Student: The target is a DUF3299 domain-containing protein from Aliidiomarina.

Target sequence: MIFQRSLVGLALLVFAGLQPLYADEKVYSIEWEDLMPAHILQMLDDIPMVEHDYSEDATDPFTDDWEDPYADAWNEILTSTEVVDAYENNIIRLPGFVVPLDVDDDQRVLSFFIVPYFGACIHVPPPPPNQLIYVADVDNAPPLRVESMYTAFWFTGRLKISEKQHDMGHAAYSMELLEMEKYQF

Starting minibinder: MSEEQFEELLEFFKRTGSSRIDLKLLAKQLKEYLKKNGDPDDEEVIFMIELLKKVEEYYEEQER

This is the structural model for those sequences.
């Protein structure tokens, strides 16, 4: 009895001293829309998914006489750097893809954007700035290579409001990465 | 991109609950790509058209 109680007490003390740095902090599992300001979300929600049927529209998309009724809304949605500060300095967890930024001579990724969908910044234009997260430090990532851009991941880290301008896109957020794991389908 | 990778991408949208906003944003950017890169013989263009159709179909399923 006495030895068992002493062992439990010692183990609890050692365990408390060995826990990860973020073990005492709440991790917020969020979605990408939680990072978009409410009025921008409303503007996006008001735009119909199918604005024109490209198969039926004979209008040349290069003509200047066509006026997109949503052009101003799209411009604001896609370029706004407005942020949601509710999660600033909190640990968040969200799913996404890697867009490599700095790559070394061995094709190892040194920094990246987190994006909400595959292909963003690479073949299609980037997401809005409040839908891009910059990661400058990969110490807590698995060994990432350029082909890792085809793999979905869960990203856990401390969210910061910090702008990063790059040729691949403009992020309004950054993350101090704590953990990264492959998305299980 | 292989057919397997494409199906995994669609399953990702389905399981993460990638919000209606992510699908709407992706569809917008695919349309912008296709306005500038409309060569019907280009394999990338063909893929992007197929992706756009799938994204729009999946989005309509999410509206309810």
């Amino acid at each position: 009895m006495i030895f068992q109680r002493s062992l439990v007490g010692l183990a609890l003390l050692v365990f408390a001293g060995l826990q990860p740095l973020y073990a005492d902090e709440k991790v917020y599992s969020i979605e990408w829309e939680d990072l978009m300001p409410a009025h921008i979300l409303q503007m996006l929600d008001d735009i119909p998914m199918v604005e024109h049927d490209y198969s039926e529209d004979a209008t040349d998309p290069f003509t200047d006489d066509w006026e997109d009724p949503y052009a101003d809304a799209w411009n604001e949605i896609l370029t706004s750097t407005e942020v949601v500060d509710a999660y600033e300095n909190n640990i968040i967890r969200l799913p996404g893809f890697v867009v490599p930024l700095d790559v070394d001579d061995d094709q190892r990724v040194l920094s990246f954007f987190i994006v909400p969908y595959f292909g963003a910044c690479i073949h299609v234009p980037p997401p809005p700035p409040n839908q891009l997260i910059y990661v400058a430090d990969v110490d807590n990532a698995p060994p990432l290579r350029v082909e890792s851009m085809y793999t979905a991941f869960w990203f856990t880290g401390r969210l910061k409001i910090s702008e990063k301008q790059h040729d691949m896109g403009h992020a309004a957020y950054s993350m101090e990465l704590l953990e990264m794991e492959k998305y299980q389908f | 991109m292989s057919e397997e990778q494409f199906e995994e991408l669609l399953e990702f949208f389905k399981r993460t609950g990638s919000s209606r906003i992510d699908l709407k944003l992706l569809a917008k950017q695919l349309k912008e790509y296709l306005k500038k890169n409309g060569d019907p013989d280009d394999e990338e263009v063909i893929f992007m058209i197929e992706l756009l159709k799938k994204v729009e179909e999946y989005y309509e399923e999410q509206e309810r």

All structures and outcomes here are predicted by a model, and none has been checked by experiment.

What does L25W do to the starting design, our first reference?

Tutor: It scores below the reference. The binder's Leu25, in helix 2, nestles among the target's Leu44, Tyr117 and Pro128. With tryptophan there is no reliable prediction of how the binder sits, which suggests the bulky ring does not fit.

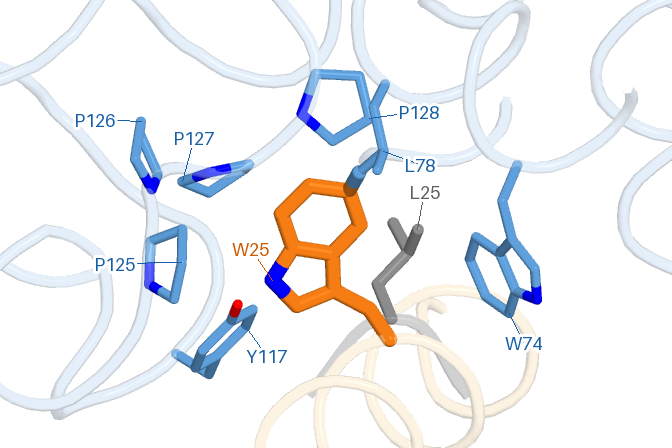
L25W near the target's Tyr117 and Pro128, with the old side chain gray, the new one orange and target residues blue. In every panel, a dashed line is a polar contact in that particular model; the text goes by what most predictions agree on, which may be fewer bonds.

Student: What about E11T with R20Q?

Tutor: The pair scores level with the reference, which stays. In helix 1, Thr11 touches the target's Phe185 as glutamate did. The loop mutation gives up Arg20's salt bridge to the target's Asp45, so that charge pair seems dispensable here.

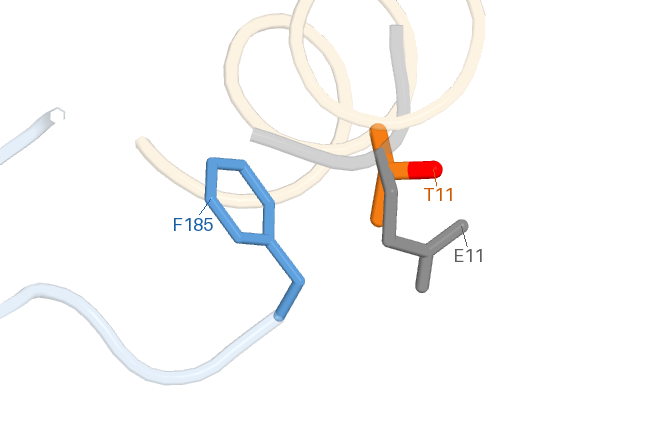
E11T beside the target's Phe185.

Student: And I21L, at the start of helix 2?

Tutor: The score hardly moves. Leucine keeps the target's Leu41 and Leu44 while trading Glu33 and Met36 for Asp45. Either greasy side chain appears to cover the two leucines adequately.

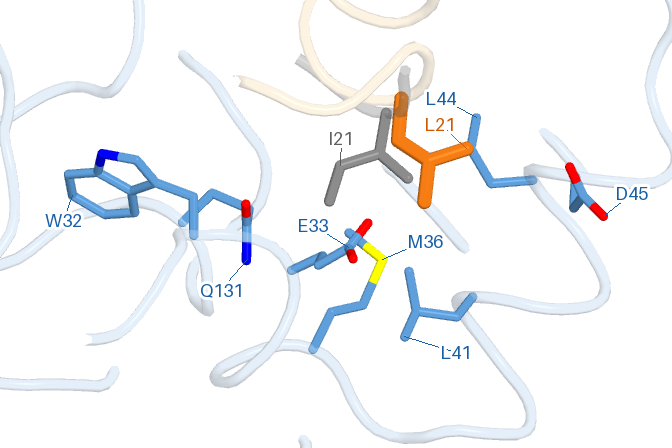
I21L with the target's Glu33, Met36, Leu41, Leu44 and Asp45.

Student: Does L26R change anything?

Tutor: It ties with the reference. Arginine lies against the target's Tyr117 just as leucine does, probably because its long hydrocarbon stem can stand in for a nonpolar side chain.

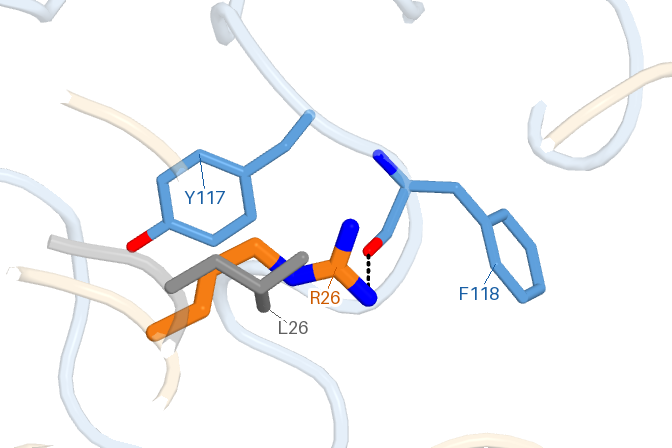
L26R near the target's Tyr117 and Phe118.

Student: How does L30V fare?

Tutor: This variant scores above the reference and replaces it. Leu30 in helix 2 rests on the target's Val124, which the shorter valine only grazes. Meanwhile the binder's Asp22 reaches the target's Tyr117, Leu23 reaches Met49, and Ala27 shifts from Met49 to Tyr54. The smaller residue may let the helix settle differently.

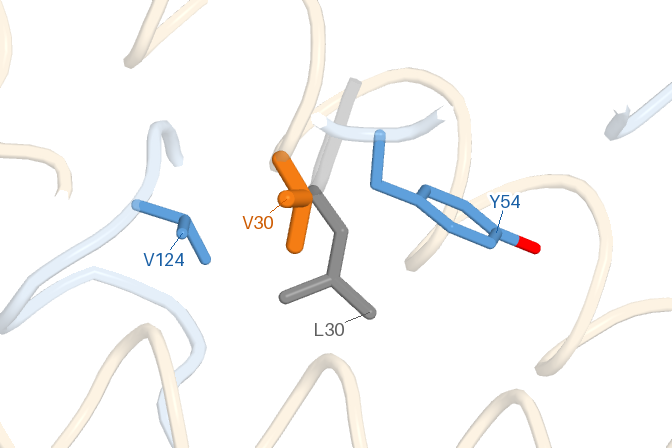
L30V with the target's Tyr54 and Val124.

Student: With Val30 in place, what does L23E do?

Tutor: It scores above the reference, so Glu23 is carried forward too. Glutamate keeps leucine's contact with the target's Met49 and adds a hydrogen bond to His52. This part of helix 2 plausibly suits a side chain with both a stem for packing and a polar tip.

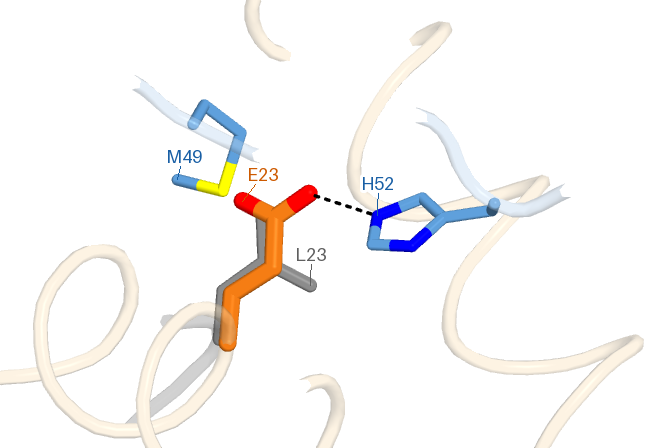
L23E beside the target's Met49 and His52.

Student: What happens with L26E and E44D together?

Tutor: They score far below the reference, and the model finds no trustworthy placement for the binder. In the reference, Leu26 meets the target's Tyr117, while Glu44 in helix 3 touches the target's His123 and hydrogen-bonds to Tyr150. A carboxylate against an aromatic ring could be costly, as could a shorter reach, but this variant cannot separate the two.

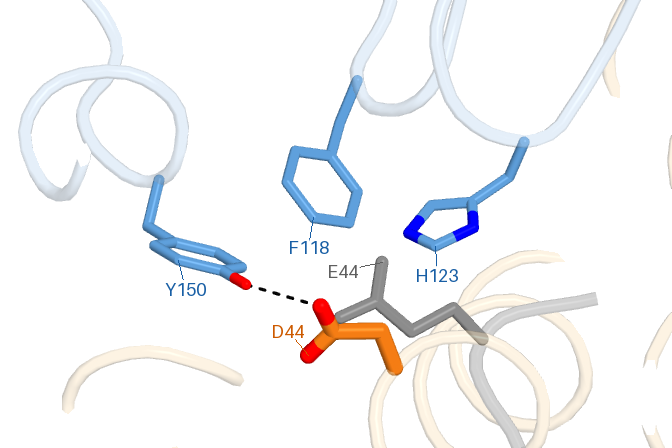
E44D near the target's Phe118, His123 and Tyr150.

Student: E8K reverses a charge in helix 1. How does that go?

Tutor: It scores about the same. Lysine leans on the target's Phe185 as glutamate does, so the sign of the charge seems to matter little.

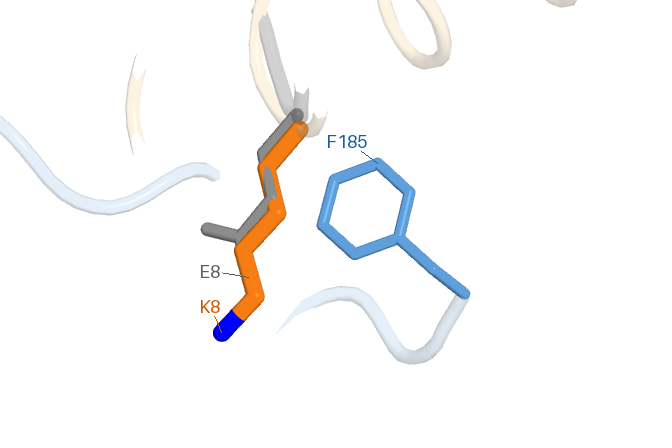
E8K next to the target's Phe185.

Student: And K31L combined with I49Y?

Tutor: That variant falls far below the reference. In helix 2, Leu31 still touches the target's Tyr54 but cannot make lysine's hydrogen bond to the Glu51 backbone. In helix 3, Ile49 also meets Tyr54, whereas tyrosine contacts the target's Ser55 and hydrogen-bonds to Asp53 instead. The binder's Val30 loses Tyr54 as well. Disrupted packing around this loop is a likely cause, though either mutation could be responsible.

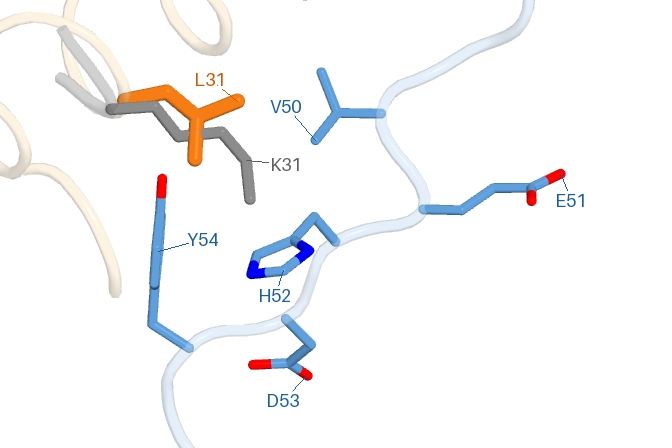
K31L along the target's loop from Val50 to Tyr54.

Student: What does E44D do alone?

Tutor: It scores on a par with the reference and is not kept. Aspartate hydrogen-bonds to the target's His123 and Tyr150 and touches Phe118, so the shorter acid is tolerated. That points to L26E as the trouble in the earlier pair. Since arginine is accepted at position 26, a negative charge or a shorter stem beside Tyr117 may be the problem.

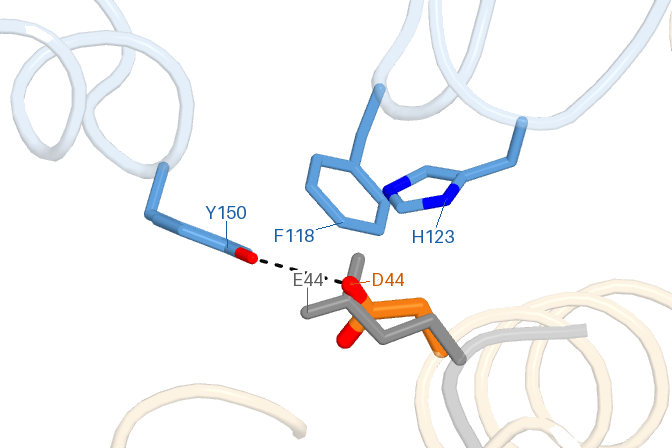
E44D with the target's Phe118, His123 and Tyr150.

Student: How about F12M with K35Q?

Tutor: Together they score below the reference. Phe12 in helix 1 fits among the target's Pro95, Phe97, Ala152, Tyr183 and Phe185. Methionine keeps most of these and adds Gly96, but loses Phe185. In helix 2, Gln35 gives up lysine's salt bridge to the target's Asp65. Either loss could account for the drop.

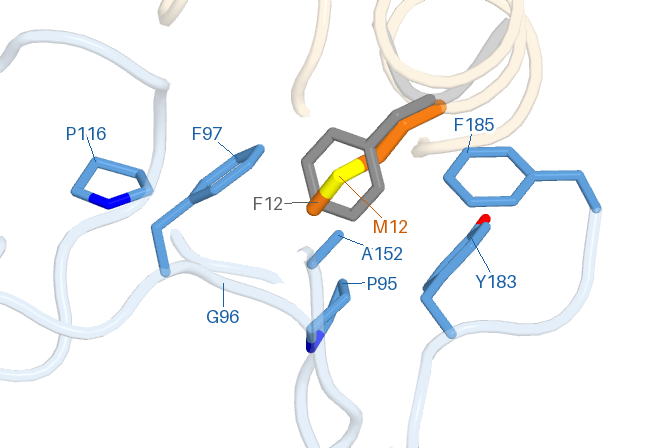
F12M among the target's Pro95, Phe97, Tyr183 and Phe185.

Student: What about trimming a side chain with K53A?

Tutor: There is no real change in score. Lys53 in helix 3 touches the target's His52, and alanine has no lasting contact. The binder's Glu23 also loses its hydrogen bond to His52, so that bond alone may not explain why L23E helps.

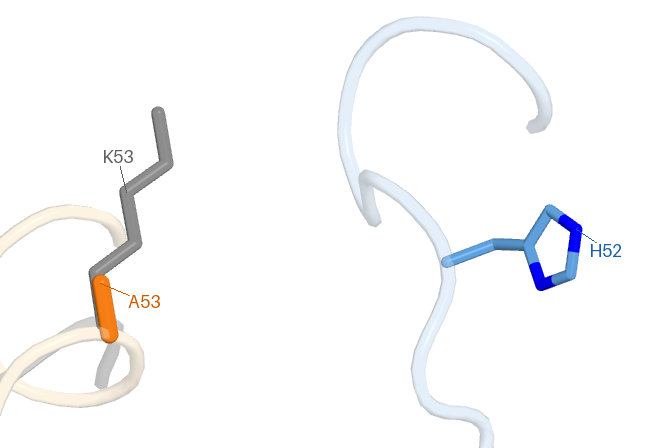
K53A near the target's His52.

Student: And R20N, in the loop before helix 2?

Tutor: It scores below the reference. Arg20 by now only brushes the target's Met49, and asparagine makes no stable contact, which explains little. However, the binder's Ser18 loses hydrogen bonds to the backbone of the target's Trp32 and Glu33. Given the neutral variant containing Gln20, asparagine may be altering the loop's shape, although that comparison used an earlier reference.

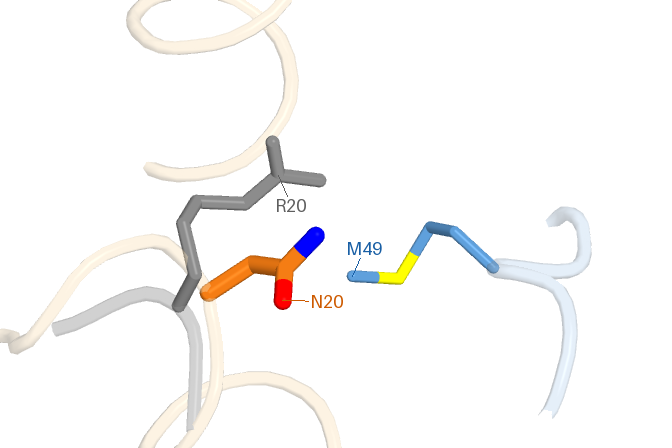
R20N near the target's Met49.

Student: What comes of E8Q with G17K?

Tutor: This pair scores above the reference, and both are carried forward. Gln8 retains the contact with the target's Phe185. In the loop, Gly17 only skims the target's Glu31 and Glu33, while lysine hydrogen-bonds to the Pro116 backbone. The binder's Thr16 gains the target's Pro95 and Tyr183, though Ser18 loses its bonds to the target's backbone. Lysine's reach is a tempting explanation, but neither mutation is tested alone.

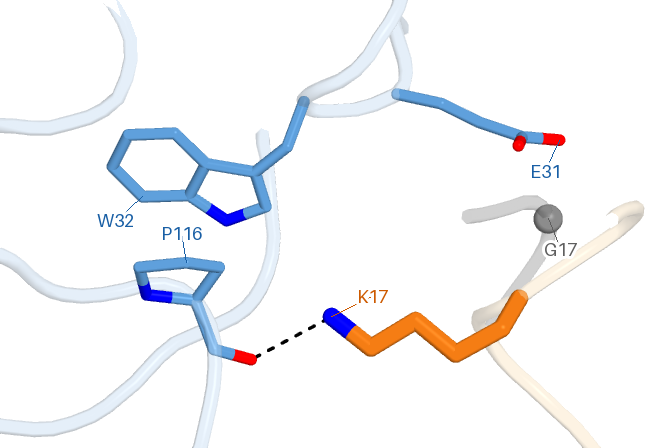
G17K with the target's Glu31, Trp32 and Pro116.

Student: Does E44D behave differently on this reference?

Tutor: No, it again scores level, and Glu44 stays. Glutamate touches the target's His123, and aspartate adds hydrogen bonds to His123 and Tyr150. Extra hydrogen bonds need not raise predicted affinity, perhaps because they replace bonds to water.

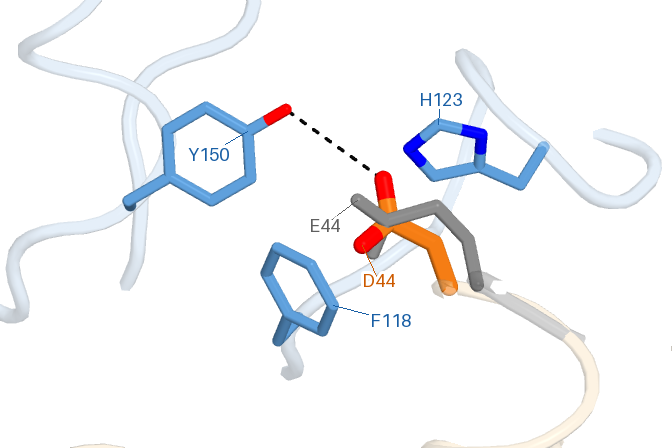
E44D beside the target's His123 and Tyr150.

Student: What is the effect of F12L?

Tutor: The score lands far below the reference. Leucine keeps the target's Phe97, Tyr183 and Phe185 but misses Pro95 and Ala152. The binder's Thr16 also lets go of Pro95 and Tyr183, and Lys17 loses its bond to Pro116. This site seems to need a broad, flat ring, which fits the poorer result of the variant containing Met12.

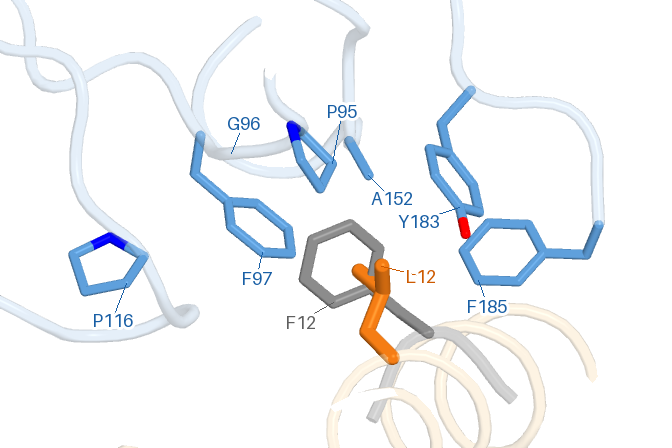
F12L among the target's Pro95, Phe97, Ala152, Tyr183 and Phe185.

Student: And F6Y, also in helix 1?

Tutor: It scores below the reference, although neither ring has a persistent contact with the target. The binder's Thr16 and Lys17 lose the same contacts as with F12L. The added hydroxyl might disturb the binder's own packing, but the contacts do not establish a cause.

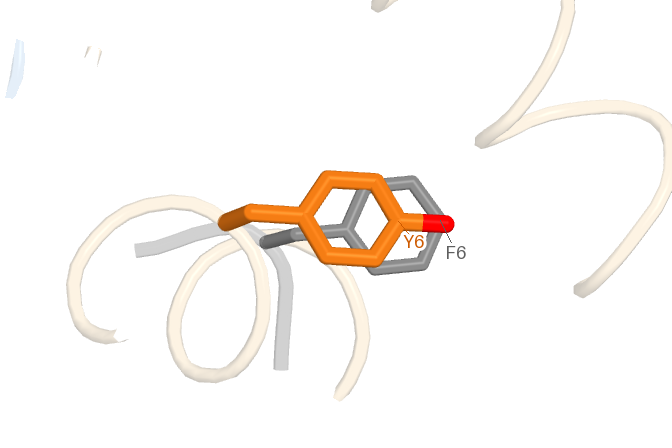
F6Y, with no target residue close enough to be drawn.

Student: What about Q29S in helix 2?

Tutor: It scores much like the reference, so Gln29 remains. Glutamine touches the target's Leu78, Val124 and Pro125 and hydrogen-bonds to the Pro126 backbone. Serine keeps Val124 and bonds to the Pro125 backbone instead, apparently an adequate substitute.

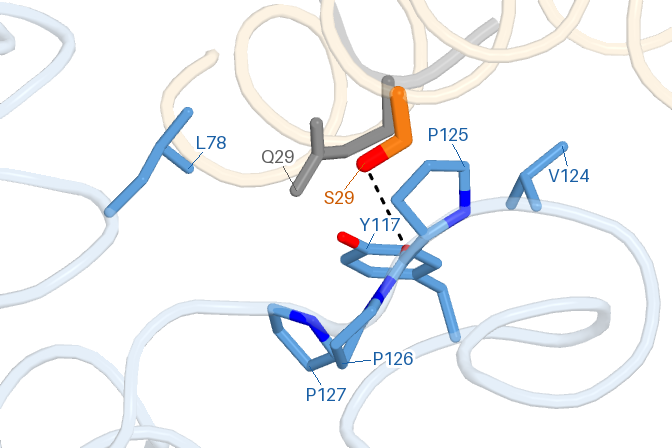
Q29S with the target's Leu78, Val124, Pro125 and Pro126.

Student: Which design is best overall?

Tutor: The one carrying E8Q, G17K, L23E and L30V. It scores far above the starting design, and its interface is predicted with confidence.

Final sequence: MSEEQFEQLLEFFKRTKSSRIDEKLLAKQVKEYLKKNGDPDDEEVIFMIELLKKVEEYYEEQER

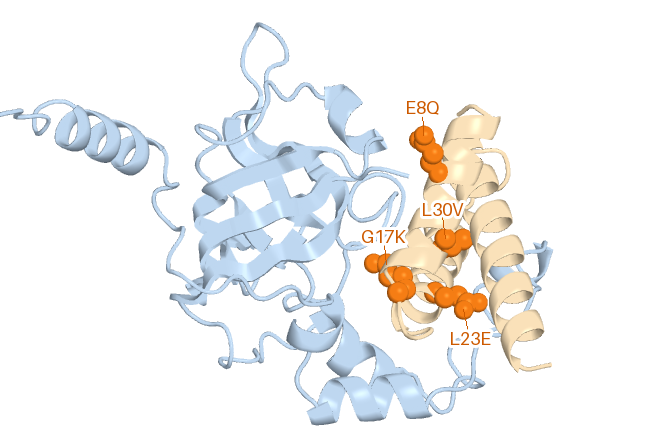
The final complex, with the target pale blue, the binder pale orange and side chains that differ from the start as orange spheres.

Student: So what does this target want from a binder?

Tutor: The predictions favor two nonpolar anchors: phenylalanine at binder position 12, against the target's Pro95, Phe97, Tyr183 and Phe185, and leucine at 25, among Leu44, Tyr117 and Pro128. Around them, they favor isoleucine or leucine at 21, leucine or arginine at 26, the compact valine at 30, and glutamate at 23, by the target's Met49.

Lys17 with Gln8 is favored as a pair, as is keeping Lys31 and Ile49 against the target's Tyr54. Binder positions 8, 29, 44 and 53 tolerate the substitutions tried.

The predictions argue against leucine at 12, tryptophan at 25, asparagine at 20 and probably glutamate at 26. They also disfavor tyrosine at 6, even though that position lies outside the interface.